Biochemist: The target is an Lrp/AsnC family transcriptional regulator from an Alphaproteobacteria bacterium, possibly just one domain of it: MHCIFVQLRCHPGKTYEVADEIYRREIVSELYSTSGEYDLLMKIYLEDGVDIGKWINDNIANIPGISRSLTTLTFRAF

The starting binder is a nanobody, numbered sequentially rather than by an antibody scheme: QVQLVESGGGLVQAGGSLRLSCAASGRGFSDYSMGWFRQAQGKEREFVATIFPFGGRAYYTNSVKGRFTISRDDATNTVYLQMNSLKPEDTAIYYCAADEAIFSKRYEEEERYQYWGQGTQVTVSS

Structure prediction before any mutation:
């Protein structure tokens, strides 16, 4: 298992709908509402060997209401 | 920064109904996952139900499915547990809990919840 984080900025008024769709897709381990430049923080576990960029395009990028995203890869927990 | 206060517990006959309330104070209630746990005398605290924000999806432990309904009212920062068809086995202290995550796959684990109420006693007589 490999852990990644994806932050999402949503179009105005769309954060609830985006969060609901993320939930319907059952793609996150945890989902948070955040302040600042992004609206949502996704914690995702992926199986080893998954092409992360392709996975994101297939499972996240096509959710209506997202204006931008930032993916953070993790390497080691301290 | 969330305080939780349960109410509505009491003594009820088997087959009866009770509605628990959990009043939340503090910021962010509408973004929190809310849950109910219970602890019978001499047992570990166990998951009962959770309700996520946004759409109000609810999940239940198997023994209460069809009998209990969790709901939330974001305008009043209150979570409810409607308990119908009560059994003596439902006797426990019921705790309200809050998780800062909108969703967690580990929602049945009490360690996921950062905020807890003091509990309200429910006693179901046979």
């Amino acid at each position: 298992m490999h852990c990644i984080f994806v932050q999402l900025r949503c179009h105005p008024g769309k954060t609830y709908e985006v969060a609901d769709e993320i939930y319907r897709r059952e793609i996150v381990s945890e989902l948070y509402s955040t302040s600042g430049e992004y609206d949502l923080l996704m914690k995702i576990y992926l199986e080893d060997g998954v092409d992360i960029g392709k996975w994101i395009n297939d499972n996240i990028a096509n959710i209506p209401g997202i204006s931008r995203s930032l993916t953070t890869l993790t390497f080691r927990a301290f | 920064q969330v305080q939780l206060v349960e109410s509505g517990g009491g003594l009820v006959q088997a087959g009866g109904s009770l509605r628990l309330s959990c009043a939340a104070s503090g910021r962010g209630f509408s973004d929190y996952s809310m849950g109910w746990f219970r602890q019978a005398q001499g047992k570990e605290r166990e998951f009962v139900a959770t309700i996520f924000p946004f759409g109000g999806r609810a999940y239940y432990t198997n023994s209460v499915k069809g009998r209990f309904t969790i709901s939330r009212d974001d305008a009043t920062n209150t979570v409810y547990l409607q308990m119908n068809s009560l059994k003596p086995e439902d006797t426990a202290i019921y705790y309200c809990a809050a998780d800062e995550a909108i969703f967690s796959k580990r929602y049945e684990e009490e360690e996921r919840y950062q905020y807890w109420g003091q509990g309200t006693q429910v006693t179901v007589s046979s």

Where does it sit?

Structural biologist: Across a helix bearing target Y16, A19, D20, Y23 and R24, and a strand running from target S29 to S33. The binder's CDR2 covers the helix, while CDR3 pairs with the strand through backbone hydrogen bonds. Every structure and binding change here is a computational prediction, not an observation.

Biochemist: Does F103Y/K105R, in CDR3, impair binding?

Structural biologist: No, predicted binding is essentially intact. Y103 keeps the phenylalanine's contacts with target Y23, V28 and L31, though not S29. R105 adds hydrogen bonds to the backbone of target E26 and V28, but binder R112 loses one to target Y32. Gains and losses may cancel, and the starting sequence remains our working design.

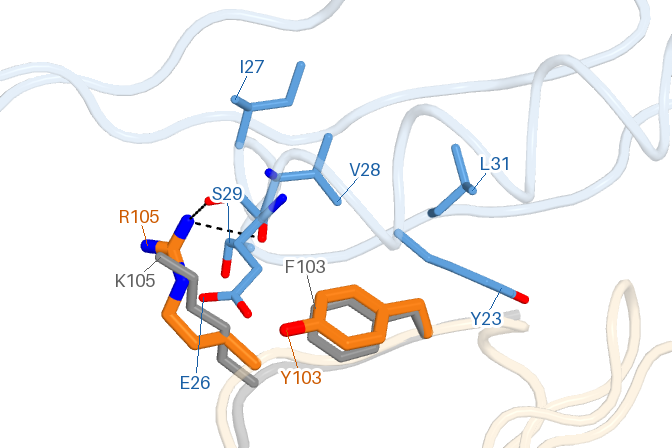
F103Y/K105R near target Y23, E26, V28, S29 and L31, with old side chains gray, new ones orange and target residues blue. Dashes in these pictures mark polar contacts in a single prediction; some don't hold up in repeat predictions, and the text doesn't count them.

Biochemist: Could R57Y/F103Y cost the binder some of its grip?

Structural biologist: Yes, the predicted grip loosens, so we drop the pair. R57, in CDR2, forms a salt bridge with target D20, which tyrosine cannot do. That may be the cost, but the variant cannot be placed reliably.

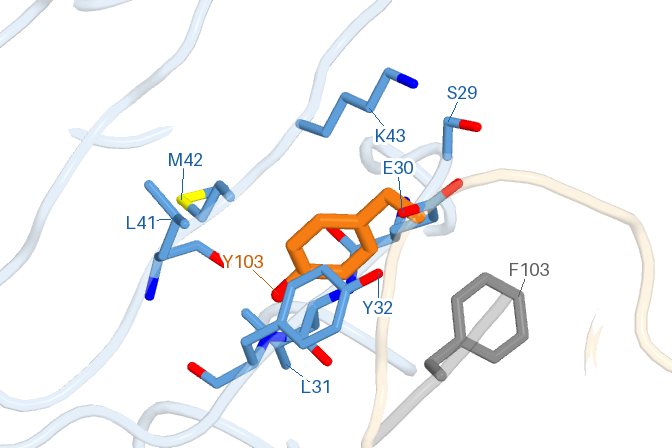
F103Y, overlaid on the earlier design's pose, near target S29, E30, L31 and Y32.

Biochemist: How would you characterise the impact of R57Y alone on the bound state?

Structural biologist: It is predicted to be destabilised, again with no dependable pose. So this substitution suffices to do harm here. Arginine's salt bridge and its packing against target Y23 and R24 apparently outweigh any repulsion from R24. The working design stays.

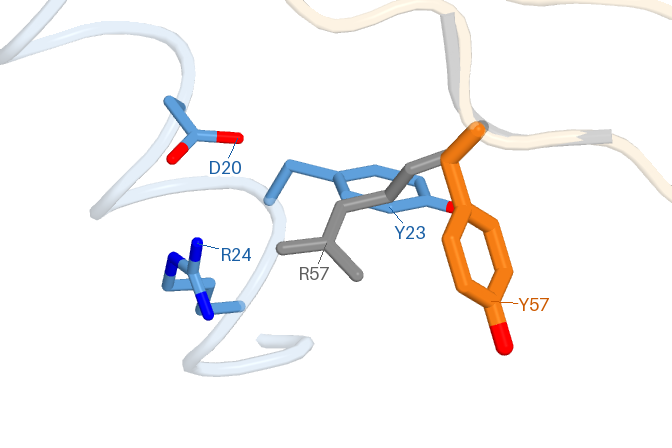
R57Y, overlaid on the earlier design's pose, beside target D20, Y23 and R24.

Biochemist: Does F54V/R57Y/F103Y impair binding?

Structural biologist: No, it improves predicted binding and becomes the working design. V54 retains contact with target Y16 and A19 and adds D20. Y57 hydrogen-bonds to target D20 and lies against Y23, without putting a positive charge near R24. Only F54V separates this from the weaker R57Y/F103Y, so valine makes the difference in that background, perhaps by letting Y57 settle against the helix.

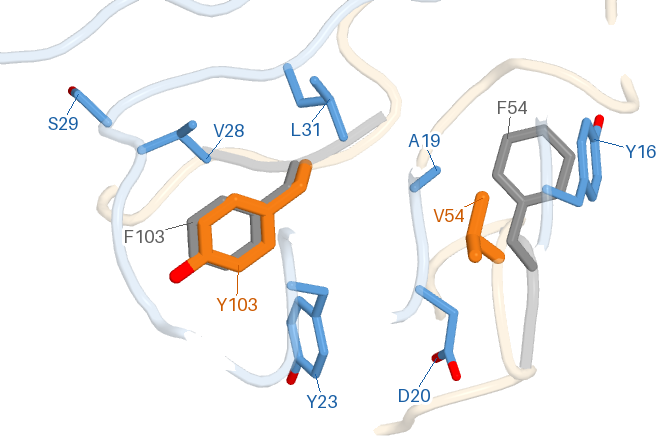
F54V and F103Y with target Y16, A19, D20, Y23, V28 and L31.

Biochemist: Could V54I/Y57F loosen the grip?

Structural biologist: Yes, the modelled grip weakens, and we keep neither. I54 touches the same target residues as valine, while F57 keeps target Y23 but loses D20. The missing hydroxyl is the likelier cause, though the pair doesn't isolate it.

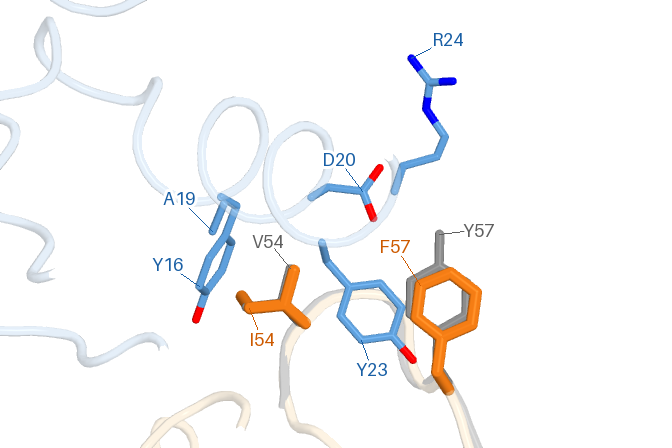
V54I/Y57F facing target Y16, A19, D20 and Y23.

Biochemist: What does R112K, in CDR3, do to the bound state?

Structural biologist: It stabilises the computed complex and joins the working design. Lysine preserves the salt bridge to target E30 and the hydrogen bond to target Y32, and also packs against E30. The slimmer cation may fit this acidic spot better.

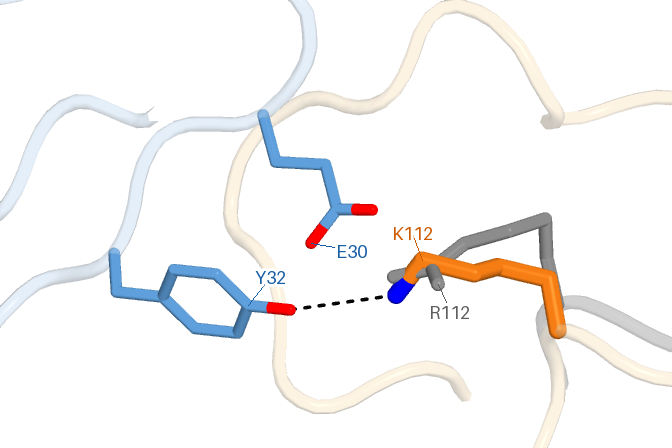
R112K beside target E30 and Y32.

Biochemist: Is binding impaired by V54M?

Structural biologist: No, it is predicted to be about the same. Methionine keeps target A19 and D20 and trades Y16 for Y23, while binder F52 loses its contact with that Y23. A flexible hydrophobic chain seems tolerable, but we retain valine.

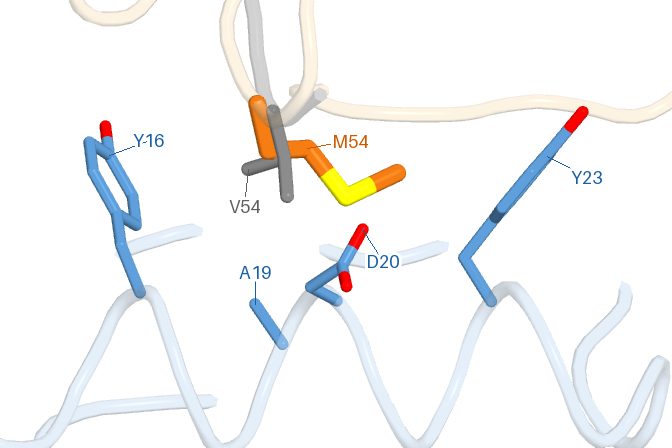
V54M among target Y16, A19, D20 and Y23.

Biochemist: Could A101G cost some grip?

Structural biologist: Yes, the predicted hold slackens. This CDR3 alanine rests its methyl on target Y32, whereas glycine only grazes target L31 and Y32. The salt bridge from binder K112 to target E30 also disappears, perhaps because the loop is more flexible. Alanine stays.

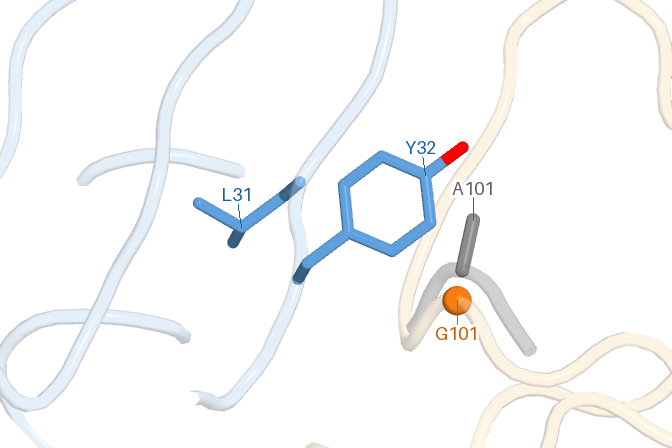
A101G next to target L31 and Y32.

Biochemist: How would you characterise the impact of G55Y/Y57F/A101V?

Structural biologist: The modelled bound state is strongly destabilised, and all three are discarded. There is no trustworthy pose to explain it. Tyrosine adds bulk where glycine skims target D20, F57 cannot hydrogen-bond to D20, and valine might crowd target Y32. Any could contribute.

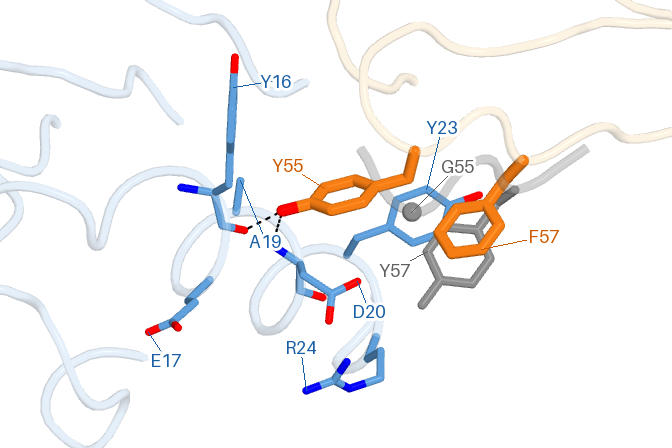
G55Y and Y57F along target Y16, E17, A19, D20 and Y23.

Biochemist: Does V54H impair binding?

Structural biologist: Yes, predicted binding is severely impaired, so valine stays. The variant's placement is uncertain, but a rigid, polar ring may suit the patch around target Y16 and A19 less well than valine or pliable methionine.

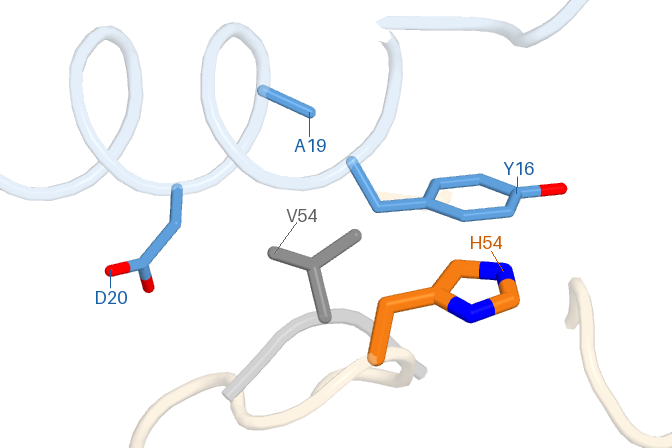
V54H opposite target Y16, A19 and D20.

Biochemist: Could S104Q, in CDR3, weaken the grip?

Structural biologist: No, the predicted grip tightens, and we carry it forward. Serine hardly reaches target S29 and E30, while the longer glutamine lies along E30 and hydrogen-bonds to it. That apparently outweighs binder K112 losing its packing with target E30 and its hydrogen bond to target Y32.

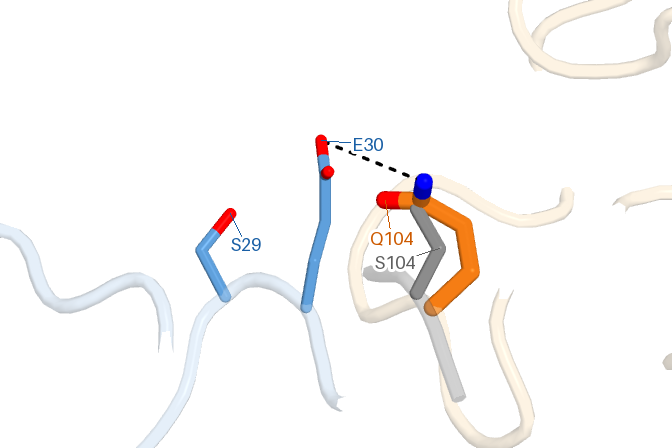
S104Q beside target S29 and E30.

Biochemist: How does A101M/I102T affect the bound state?

Structural biologist: It is greatly destabilised in the prediction, so the working design stands. I102 covers target L31 and Y32, and threonine offers less hydrophobic surface, while methionine enlarges position 101. Without a credible pose or separate substitutions, I can't apportion the loss.

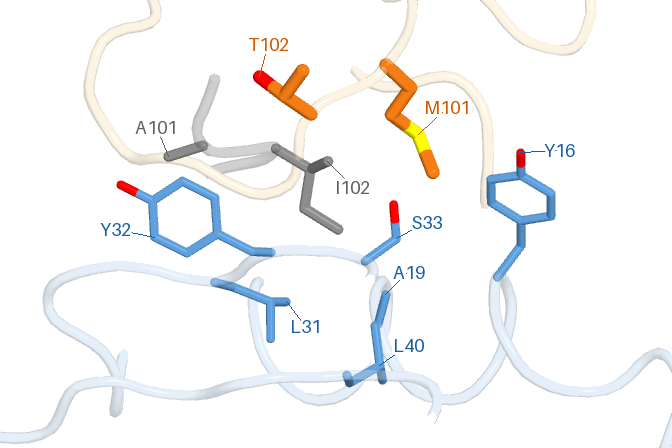
A101M/I102T near target L31, Y32, S33 and L40.

Biochemist: Does E109D impair binding?

Structural biologist: No, computed binding is left much as it was. Neither acid at this CDR3 position makes lasting contact with the target. A backbone hydrogen bond from binder G55 to target Y16 drops out, at no evident cost. We keep glutamate.

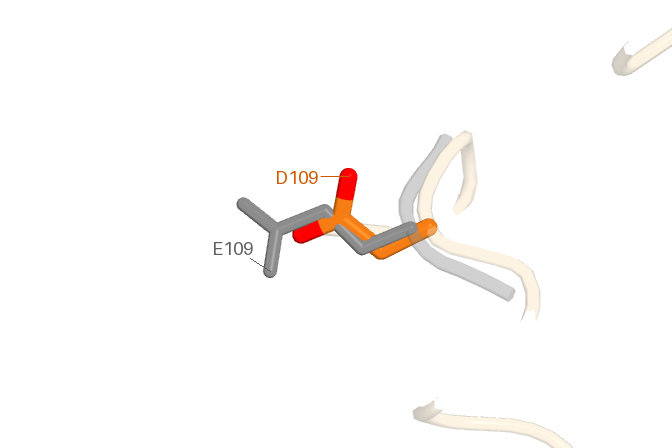
E109D, with no target residue near enough to draw.

Biochemist: Could P53Q/A101K cost the binder its grip?

Structural biologist: Yes, the predicted grip loosens sharply, and neither is adopted. Q53, like proline, only brushes target Y16. K101 touches target E30 and Y32 but forms no salt bridge. Binder V54 shifts from target Y16 and D20 towards Y23, and binder G55 loses its bond to Y16. Either substitution might be disturbing the fit.

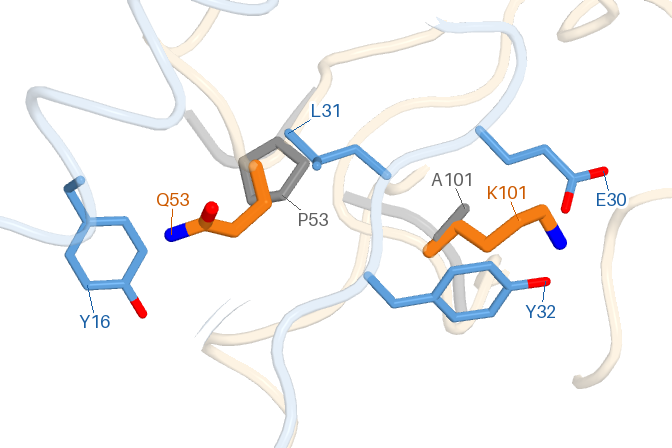
P53Q/A101K with target Y16, E30, L31 and Y32.

Biochemist: How would you characterise the impact of Y32L/P53F, in the binder's CDR1 and CDR2?

Structural biologist: The predicted bound state is stabilised, making this the working design. F53 rests against target Y16, which proline scarcely meets, although binder V54 and G55 lose their contacts there and binder F52 leaves target Y23. Binder position 32 makes no steady contact either way. The new aromatic contact is a plausible reason, but leucine could help indirectly.

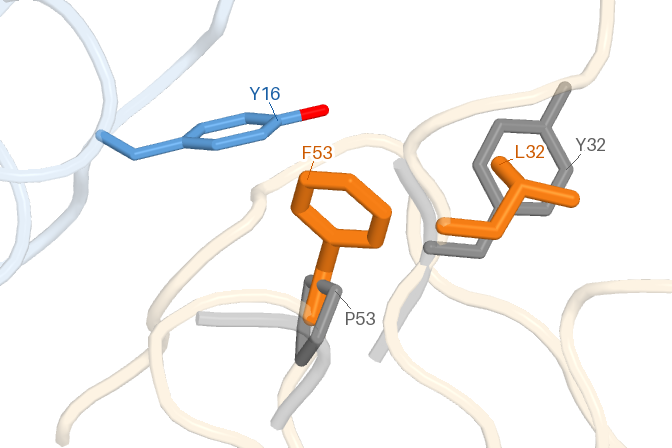
Y32L/P53F in the binder, with target Y16.

Biochemist: Does A101I impair binding?

Structural biologist: Yes, predicted binding falls heavily. Isoleucine touches target E30 as well as Y32, and binder Q104's intermittent hydrogen bond to E30 reappears, so the contacts don't explain the drop. Still, every design with a larger residue here fares much worse, suggesting limited room. We keep alanine.

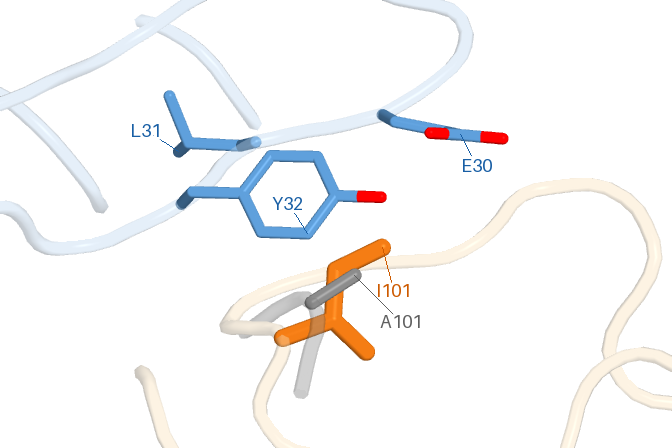
A101I against target E30, L31 and Y32.

Biochemist: Could Y59K, in CDR2, cost some grip?

Structural biologist: No, the modelled grip tightens, and we keep it. Y59 hydrogen-bonds to target Y23 in the working design, while lysine makes only glancing contact. However, binder F52 regains that Y23, and binder Q104 again hydrogen-bonds to target E30. The benefit may be indirect, with neighbours fitting better once the ring is gone.

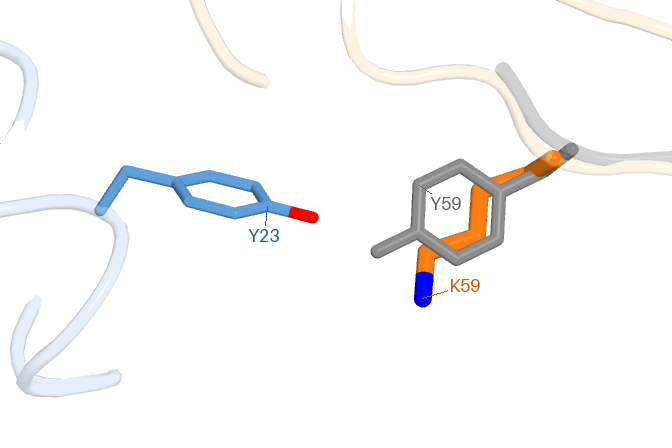
Y59K near target Y23.

Biochemist: Which design comes out best overall?

Structural biologist: The one carrying Y32L/P53F/F54V/R57Y/Y59K/F103Y/S104Q/R112K. It has a confidently modelled interface and is predicted to bind far better than the start: QVQLVESGGGLVQAGGSLRLSCAASGRGFSDLSMGWFRQAQGKEREFVATIFFVGGYAKYTNSVKGRFTISRDDATNTVYLQMNSLKPEDTAIYYCAADEAIYQKRYEEEEKYQYWGQGTQVTVSS

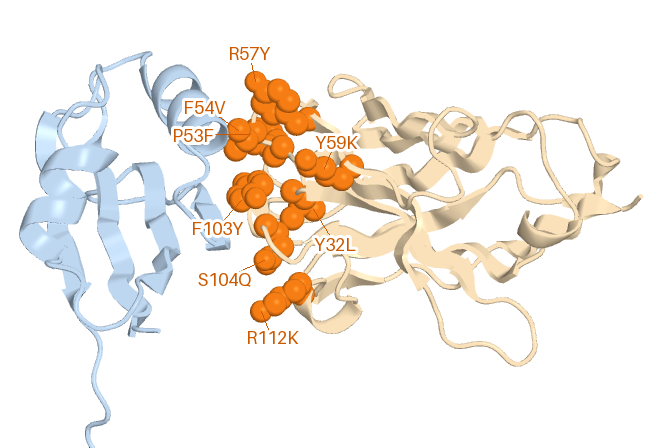
The final complex, with the target pale blue, the binder pale orange and side chains that differ from the start as orange spheres.

Biochemist: So what does this target want from a binder?

Structural biologist: Along the helix, the predictions favor aromatic and aliphatic packing: binder F53 on target Y16, V54 on target A19 and Y23, and F52 and Y103 on Y23. Binder Y57 adds a hydroxyl for target D20, but it appears in improved designs only once F54 has given way to valine.

Along the strand, they favor keeping the backbone hydrogen bonds from binder I102 and Y103 to target L31, and from K105 to target S29. Target Y32 is best met by small A101 and hydrophobic I102, and target E30 by a long hydrogen-bond donor at binder position 104 and lysine at 112.

They argue against histidine at binder position 54 and against shrinking or enlarging A101. Removing the Y57 hydroxyl, adding bulk at G55 and making I102 polar also look risky, though each appears only alongside other substitutions.